Redesigning a minibinder against a DUF1349 protein

The target is a DUF1349 domain-containing protein from Micromonosporaceae.

Target sequence: MSTESLTGTFSASARTDWFIDPATGEATASAPLRLVPVTGDFQLRAHVRVPLAATYDAGTLFVHGGPSTWAKLALERSPEGTDMIVTVVTRGVSDDANGVVVPTPGETWLRISRTGEVYAFHFSADGDRWSLVRLFTLGPVDGHEVGVGVQSPTGDGLTATFSGVSLVHETLADPRDGS

Starting binder sequence: SLADQFNFSGLFVAFLSSAYIRHKIPEELLNKLYKFFLKKYKKNREKYEKMNFEEMVEEIIKIIKEFLEKEGLSDLFEEFKKIFLEFVEEVKKQ

Computed backbone of the complex, before any changes:
Amino acid sequence: MSTESLTGTFSASARTDWFIDPATGEATASAPLRLVPVTGDFQLRAHVRVPLAATYDAGTLFVHGGPSTWAKLALERSPEGTDMIVTVVTRGVSDDANGVVVPTPGETWLRISRTGEVYAFHFSADGDRWSLVRLFTLGPVDGHEVGVGVQSPTGDGLTATFSGVSLVHETLADPRDGS
Amino acid sequence: SLADQFNFSGLFVAFLSSAYIRHKIPEELLNKLYKFFLKKYKKNREKYEKMNFEEMVEEIIKIIKEFLEKEGLSDLFEEFKKIFLEFVEEVKKQ
Repeated sequence: MSTESLTGTFSASARTDWFIDPATGEATASAPLRLVPVTGDFQLRAHVRVPLAATYDAGTLFVHGGPSTWAKLALERSPEGTDMIVTVVTRGVSDDANGVVVPTPGETWLRISRTGEVYAFHFSADGDRWSLVRLFTLGPVDGHEVGVGVQSPTGDGLTATFSGVSLVHETLADPRDGS
Repeated sequence: SLADQFNFSGLFVAFLSSAYIRHKIPEELLNKLYKFFLKKYKKNREKYEKMNFEEMVEEIIKIIKEFLEKEGLSDLFEEFKKIFLEFVEEVKKQ
């Protein structure tokens, strides 16, 4: 039940995003999300397949704790035309970070895990061995939700497929080594 | 359409984070509304997860009304409703 609404093929319209500009504070929250509530420690993982066409097109995993408190873990098309892992952590304004280029364009496994108040973002090429992308907090976790999203911030729209979606309430043994 | 791409929590979260309401209503009040929504969600999970877009819109209006009554702010309901319906119209256009 809790992952049923997170699984499948979903689309974003043109000019849709989630970002709070660090210079101005201007917020964009137009890209569609599918979220479910979570309590305690958890791991949410999914495979995303998405034909990334325009710069910043992305399929994402997303954690939401409030209007100015959220984070996304994206498979995103870079301005250089590569498909890469990009993260945004928002605590008031957005802290944007580029990660690595994925080995297979247009697809990857993504994972959000939580231990206490600490979140970890991972990616995986095979769904089995995980690489840490980012370790962070968003403050108190009561009322946080997690799920999937799609975006086309500068493009004409995007369709992504999320499969193999799993939400388990287990503590990850070592977030840093990705086990 | 964009309207079909949200689940119930996704739509409500997008509204609370949107420019339509974010700079018009104090963040403390929006956070209280969000927590009120989560309590309603926990009690009504199966119902909410089966709603179509129009049902979600009507339920969010009811949640906003109940919240404002609870907070002693019923005089703000027509303003919140107007803001929410403007957000809904933009979502439907996409």

All the structures and effects we discuss are a model's predictions, and none has been tested in the laboratory.

We begin with Ser9Tyr, in the binder's first helix. The serine rests against the target's Leu35 and hydrogen bonds to its Glu145. Predicted binding is sharply reduced, so the starting design remains our parent, the design we build on. The model cannot place the variant reliably, perhaps because a large aromatic ring does not fit where the serine sat.

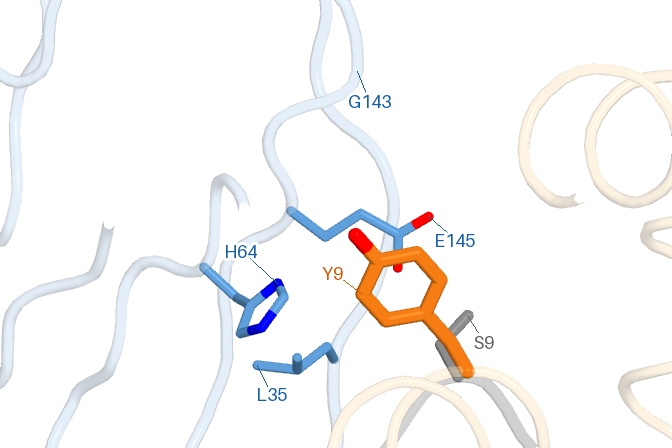
Ser9Tyr, with the old side chain in gray, the new one in orange, and target residues Leu35, His64, Gly143 and Glu145 in blue. Throughout, dashed lines are the polar contacts of just the one model drawn; the text goes by what most predictions agree on, which may be fewer bonds.

Now take the same serine, with the same partners, and make Ser9Pro. The modelled interface improves, and this becomes the parent. Proline keeps the contact with target Leu35 and gives up the bond to Glu145. Elsewhere, binder Tyr20 and Ile21 gain contacts with target Pro67 and Ala27, while binder Arg22 loses its hold on both. A compact, rigid ring may suit this early part of the helix, beside a leucine, better than a hydroxyl does.

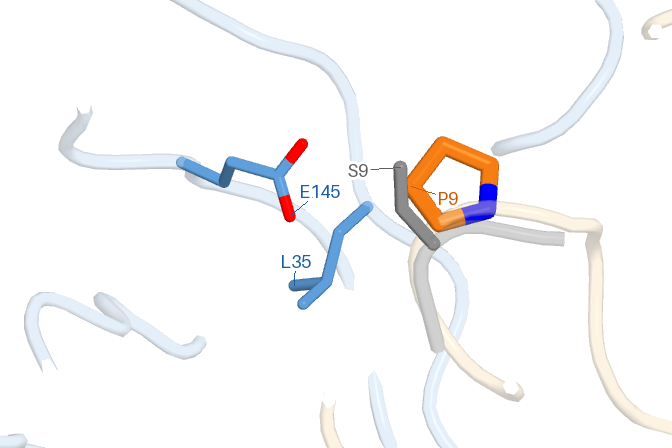
Ser9Pro beside target Leu35 and Glu145.

The next step pairs Asn7Tyr with Val13His. Asn7, in the binder's opening loop, hydrogen bonds to target Ser5 and the Leu35 backbone and touches Arg34. Val13, in the first helix, lies against target Leu35 and His64. The pair badly underperforms in silico and is dropped. No dependable arrangement emerges. Either larger side chain could crowd the interface, and we cannot separate their effects.

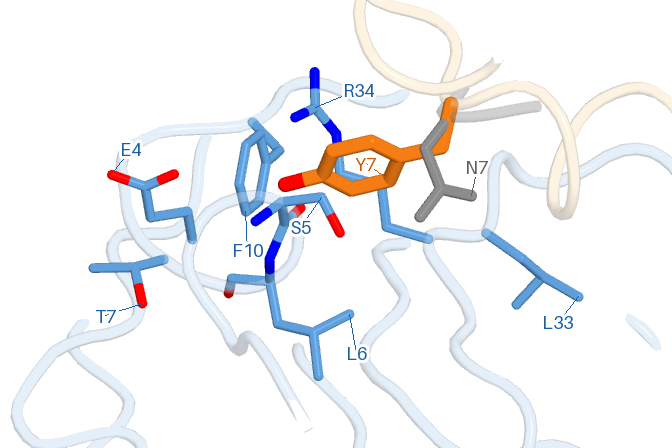
Asn7Tyr laid onto the parent's pose, near target Ser5, Leu6, Leu33 and Arg34.

In the same loop comes Gln5Lys. The glutamine touches target Ser11 and Pro32, hydrogen bonds to the Ser11 backbone, and uses its own backbone to bond with Arg34. By the model, this variant is far less likely to bind. Its position on the target is uncertain. Lysine lacks the amide and brings positive charge near an arginine, and either change could be responsible.

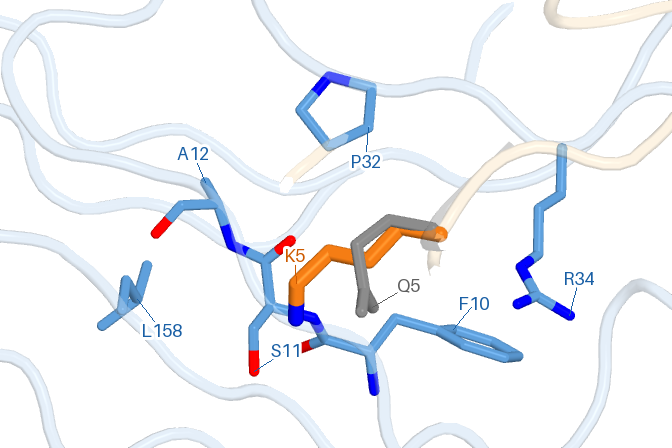
Gln5Lys laid onto the parent's pose, near target Ser11, Pro32 and Arg34.

Gly10Ser adds a small side chain in the first helix, where glycine only grazes target Leu33 and Leu35. The predicted effect is strongly negative, and the model finds no convincing complex. The helix probably passes so close to the target here that even serine takes too much room.

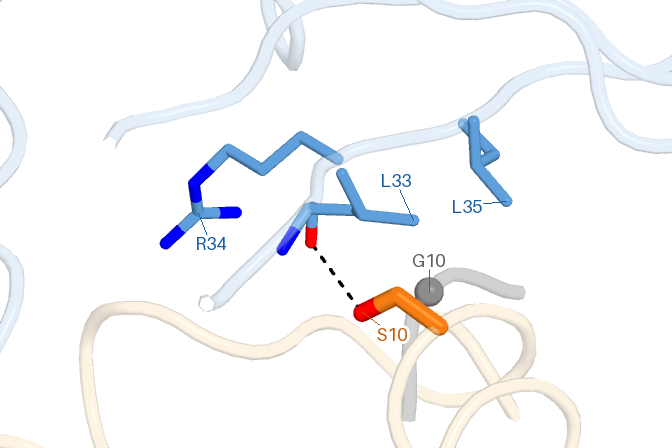
Gly10Ser opposite target Leu33, Arg34 and Leu35.

Further along that helix, Tyr20Ser removes a ring that lies against Pro67 and Ser68 in a target loop. The modelled interface deteriorates markedly. Serine still reaches Pro67 but no longer Ser68, and binder Gln94 stops packing against target Ser13. It seems that this loop needs the broad cover that tyrosine provides.

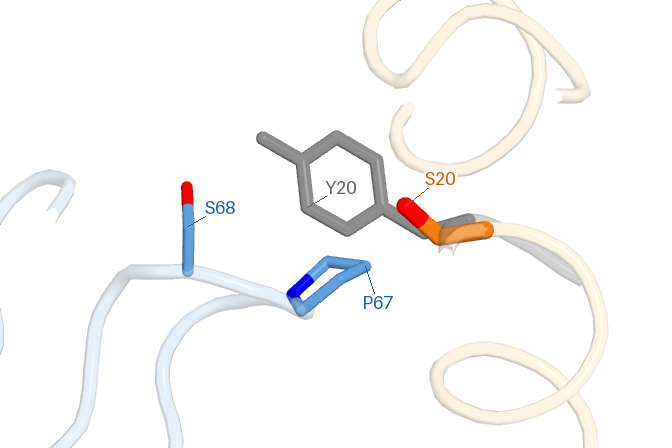
Tyr20Ser beside target Pro67 and Ser68.

Next, Gln5Leu and Gln94Asn alter both ends of the binder. Gln5 engages target Ser11, Pro32 and Arg34, while Gln94 touches target Ser13 and bonds to it through its own backbone. Predicted binding is greatly reduced. Leu5 retains only Pro32, although the binder's Ala3 backbone picks up Arg34. Asn94 keeps the bond and loses the packing. Losing the amide at position 5 is a plausible cause, but both substitutions may contribute.

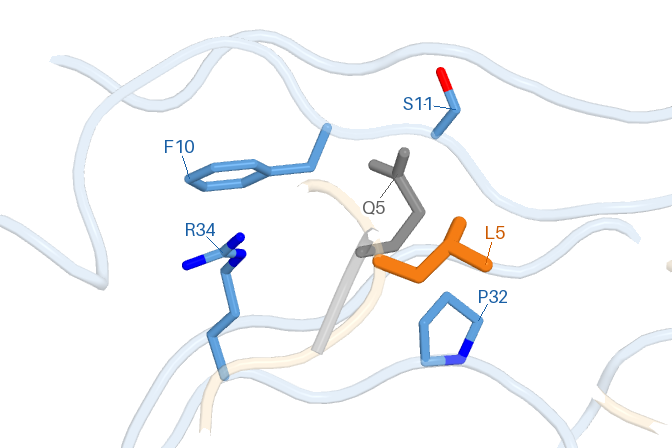
Gln5Leu among target Phe10, Ser11, Pro32 and Arg34.

Ser17Ile comes together with Tyr34Gln. Ser17, in the first helix, touches target Trp18. Tyr34, in the second, contacts target Gly143 and Glu145 through both packing and hydrogen bonds. The variant underperforms in silico by a wide margin, and we keep the Pro9 parent. With no trustworthy pose, we cannot tell whether the branched isoleucine, the missing ring or both are responsible.

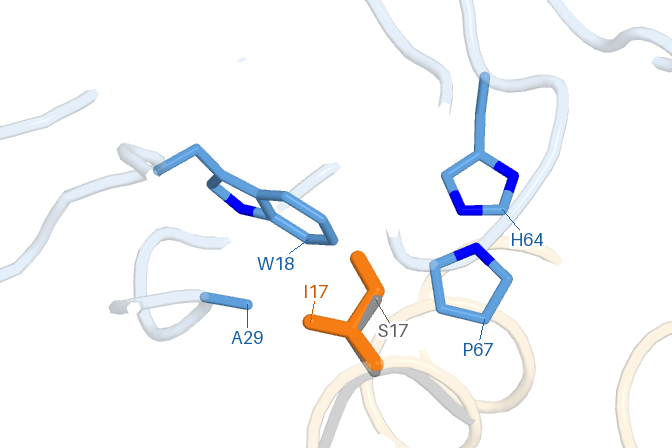
Ser17Ile laid onto the parent's pose, near target Trp18, Ala29, His64 and Pro67.

Ser17Asn changes only that serine next to target Trp18. The predicted effect is positive, and we carry it forward. Asparagine keeps Trp18, reaches target Ala29 and hydrogen bonds to His64. Binder Val13 regains a contact with Trp18, and binder Tyr34 shifts from target Gly143 to His64. The amide appears long enough to find a polar partner that serine could not reach.

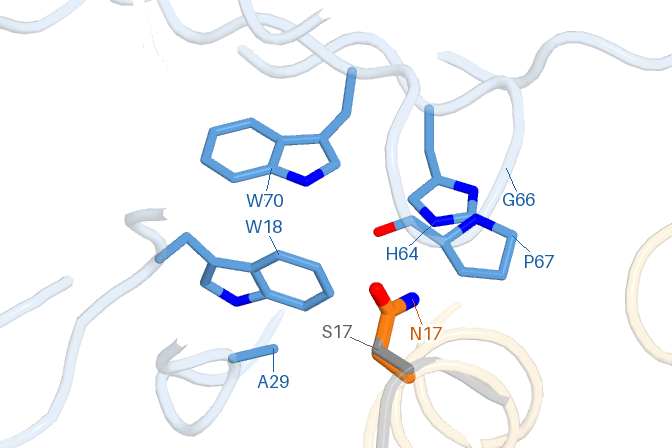
Ser17Asn with target Trp18, Ala29, His64 and Pro67.

Back in the opening loop, Phe6Leu replaces a ring that sits against target Pro32. The model rates this design much less likely to bind and cannot settle on a placement for it. Aromatic rings often stack well on proline, so hydrophobic character alone may be insufficient here.

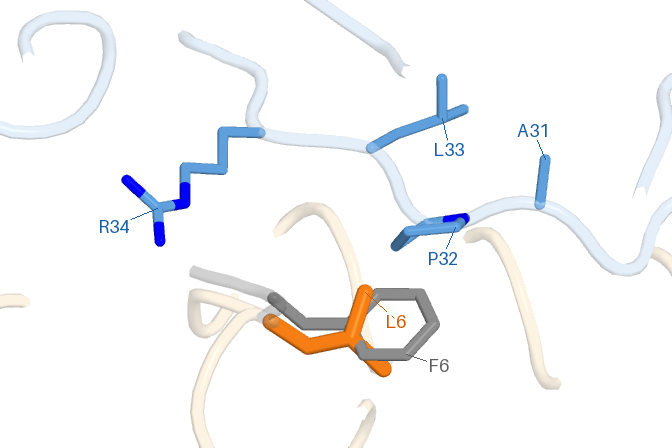
Phe6Leu laid onto the parent's pose, beside target Ala31, Pro32, Leu33 and Arg34.

Now consider Tyr34Lys. In this parent, the tyrosine hydrogen bonds to target His64 and Glu145 and also lies along Gly65 and Gly66. Predicted binding is reduced severely, leaving no reliable pose to inspect. A positive charge near a glutamate sounds attractive, but here it apparently cannot replace the packing of the ring.

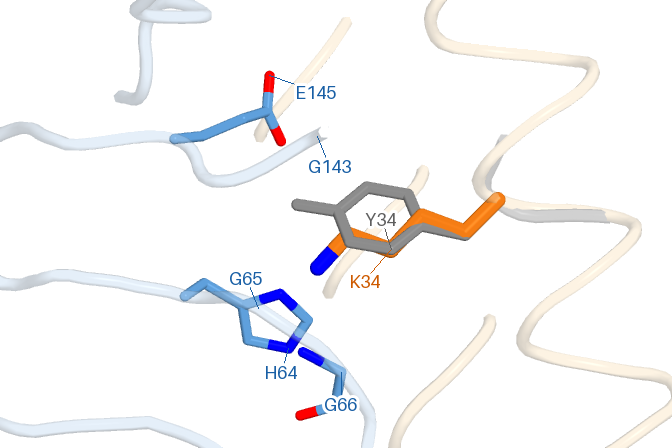
Tyr34Lys laid onto the parent's pose, near target His64, Gly65, Gly66 and Glu145.

Gln5Arg returns us to the glutamine that bonds to the target's Ser11 backbone, beside Pro32 and Arg34. The predicted effect is large and negative, and the binder's placement becomes unclear. Together with lysine and leucine, this suggests that the site prefers a neutral amide.

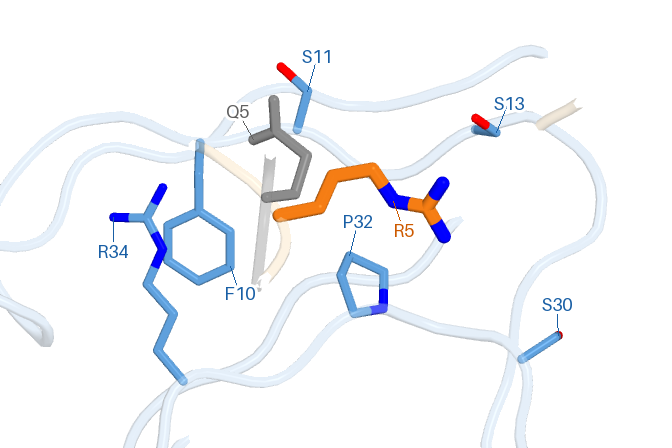
Gln5Arg laid onto the parent's pose, near target Ser11, Pro32 and Arg34.

The following step combines Tyr34Lys with Arg45Tyr, both in the second helix. Tyr34 is still bonded to target His64 and Glu145, and Arg45 touches target Met1. This design outperforms the parent in silico and takes its place. Lys34 forms a salt bridge with Glu145 and hydrogen bonds to His64 and the target backbone at His64, Gly65 and Gly143. Tyr45 keeps Met1 and bonds to the target's Ser2 backbone. In addition, binder Lys35 pairs with target Asp142, binder Tyr41 meets Met1, and binder Asn17 bonds to the target's Pro67 backbone.

Remember that Tyr34Lys alone fared very poorly on the same parent. Perhaps Tyr45 seats the helix so that the lysine can reach its partners. We never see Arg45Tyr alone, so the gain belongs to the pair.

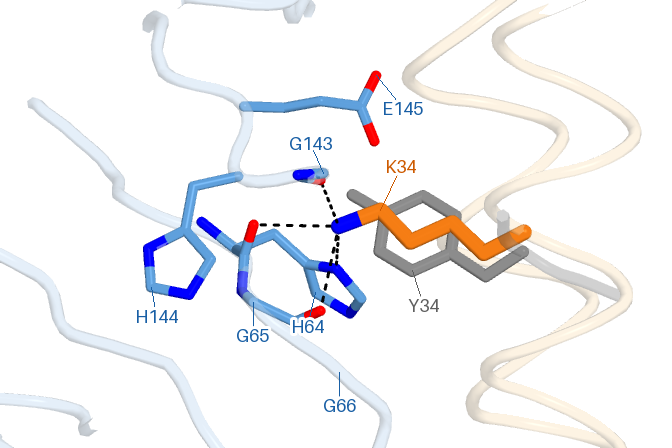
Tyr34Lys among target His64, Gly65, Gly143 and Glu145.

Glu27Asp shortens a side chain in the second helix that touches target Pro67 and hydrogen bonds to Ser68. Predicted binding is essentially unchanged, and the parent stays. Aspartate keeps Pro67 but loses the bonds to Ser68. These may be worth little, as is common where water can substitute for a partner.

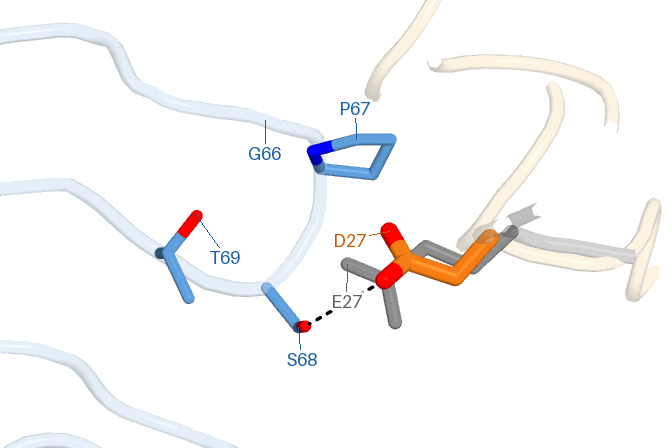
Glu27Asp beside target Gly66, Pro67, Ser68 and Thr69.

Then come Phe6Tyr and Ile21Val. Phe6 rests on target Pro32, and Ile21, in the first helix, spans target Ala27, Thr28 and Ala29. The predicted effect is about neutral, and neither is kept. Tyr6 holds on to Pro32, Val21 reaches only Ala27, and the binder's Asp4 backbone gains a bond to target Arg34. This fits a preference for a ring at position 6, although the substitutions could be offsetting each other.

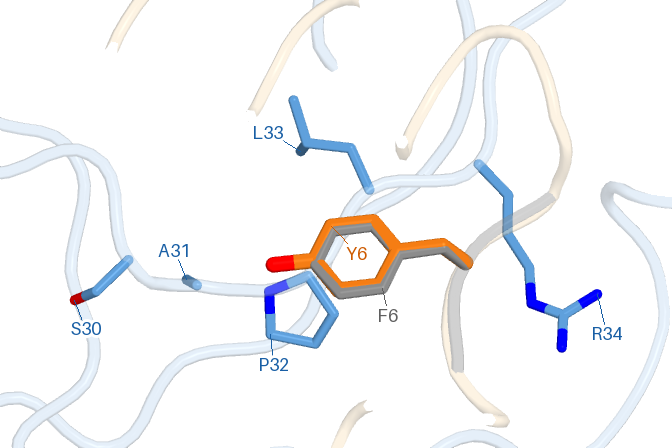
Phe6Tyr beside target Ala31, Pro32, Leu33 and Arg34.

Glu27Ile with Lys34Asn changes both the glutamate at target Pro67 and Ser68 and the lysine linking target His64, Gly65, Gly143 and Glu145. The modelled interface deteriorates badly. Neither new residue maintains contact with the target, and binder Asn7, Tyr20 and Ile21 each lose some packing. Asparagine is probably too short, and lacks the charge, to do the lysine's job, but the isoleucine may share the blame.

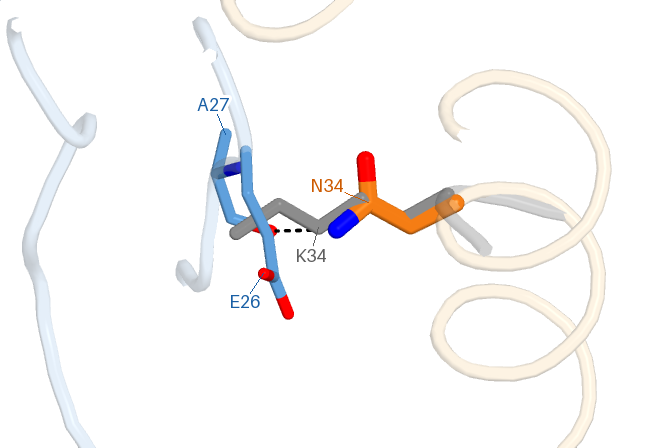
Lys34Asn, with the parent binder laid onto the variant's pose and target Glu26 and Ala27 drawn.

Another step joins Asn7Thr to Glu27Ser. Asn7 bonds to target Ser5 and the Leu35 backbone, and Glu27 to target Ser68. By the model, the variant is less likely to bind. Threonine preserves the Leu35 bond but loses the one to Ser5, while Ser27 merely brushes target Pro67. Binder Tyr45 also loses its bond to target Ser2. Since aspartate at 27 shed the Ser68 bonds at little cost, we might suspect position 7, though this step does not isolate it.

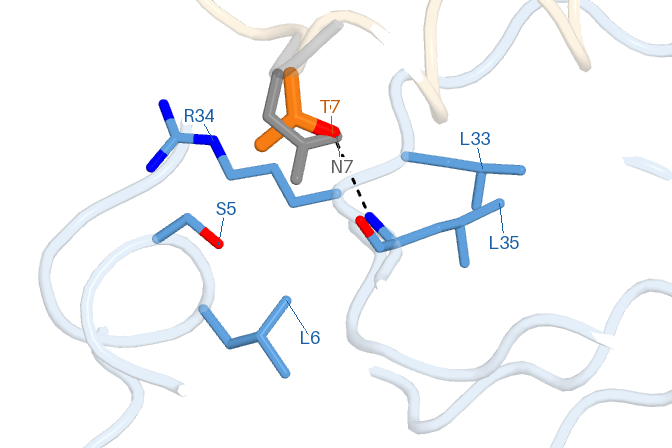
Asn7Thr with target Ser5, Arg34 and Leu35.

Lys42Arg exchanges one positive side chain for another in the second helix, where lysine touches target Met1 and Pro37. The variant performs about as well as the parent in silico and is not adopted. Arginine keeps Met1 and loses Pro37, while the binder's Asp4 backbone bonds to target Arg34. The choice between these long side chains seems to matter little.

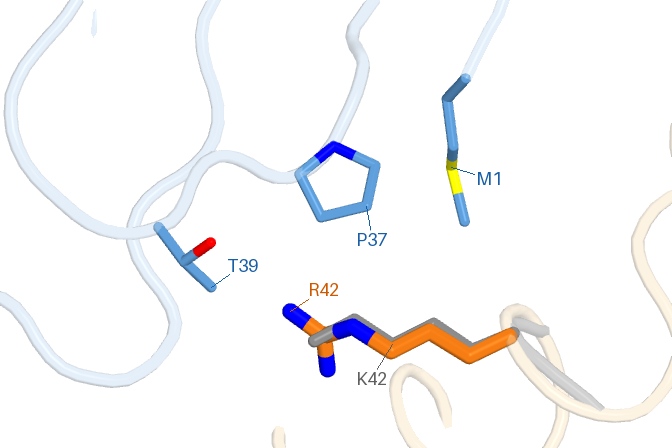
Lys42Arg near target Met1, Pro37 and Thr39.

The best design overall therefore carries Ser9Pro, Ser17Asn, Tyr34Lys and Arg45Tyr. Its predicted binding is greatly improved over the start, and the model is confident of its interface.

Final binder sequence: SLADQFNFPGLFVAFLNSAYIRHKIPEELLNKLKKFFLKKYKKNYEKYEKMNFEEMVEEIIKIIKEFLEKEGLSDLFEEFKKIFLEFVEEVKKQ

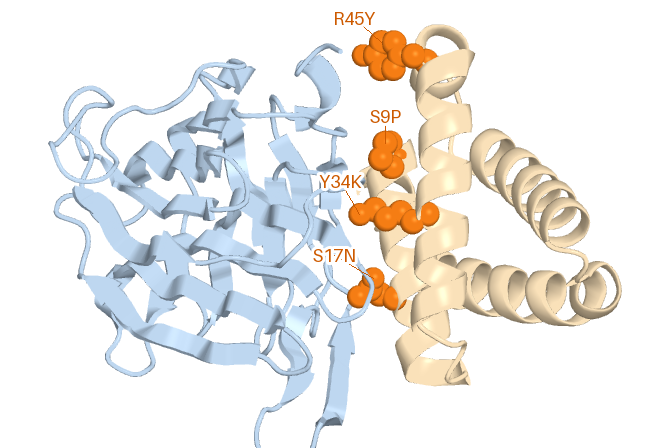
The whole final complex, with the target in pale blue, the binder in pale orange and the substituted side chains as orange spheres.

So what does this target want from a binder? In the opening loop, the predictions favor glutamine at 5 for the target's Ser11 backbone, an aromatic ring at 6 for Pro32, and probably asparagine at 7 for Ser5 and Leu35. In the first helix, they favor compact proline and glycine at 9 and 10 against target Leu35, asparagine at 17 by Trp18 and His64, and tyrosine at 20 over Pro67 and Ser68. In the second helix, they favor lysine at 34, facing target His64 and Glu145, when it comes with tyrosine at 45 by the target's first residues.

Conservative substitutions at binder positions 21, 27 and 42 appear tolerable. The predictions argue against added bulk at 9 or 10, and possibly at 7 or 13, against a positive or purely hydrophobic side chain at 5, against removing the rings at 6 and 20, and against installing Lys34 on its own.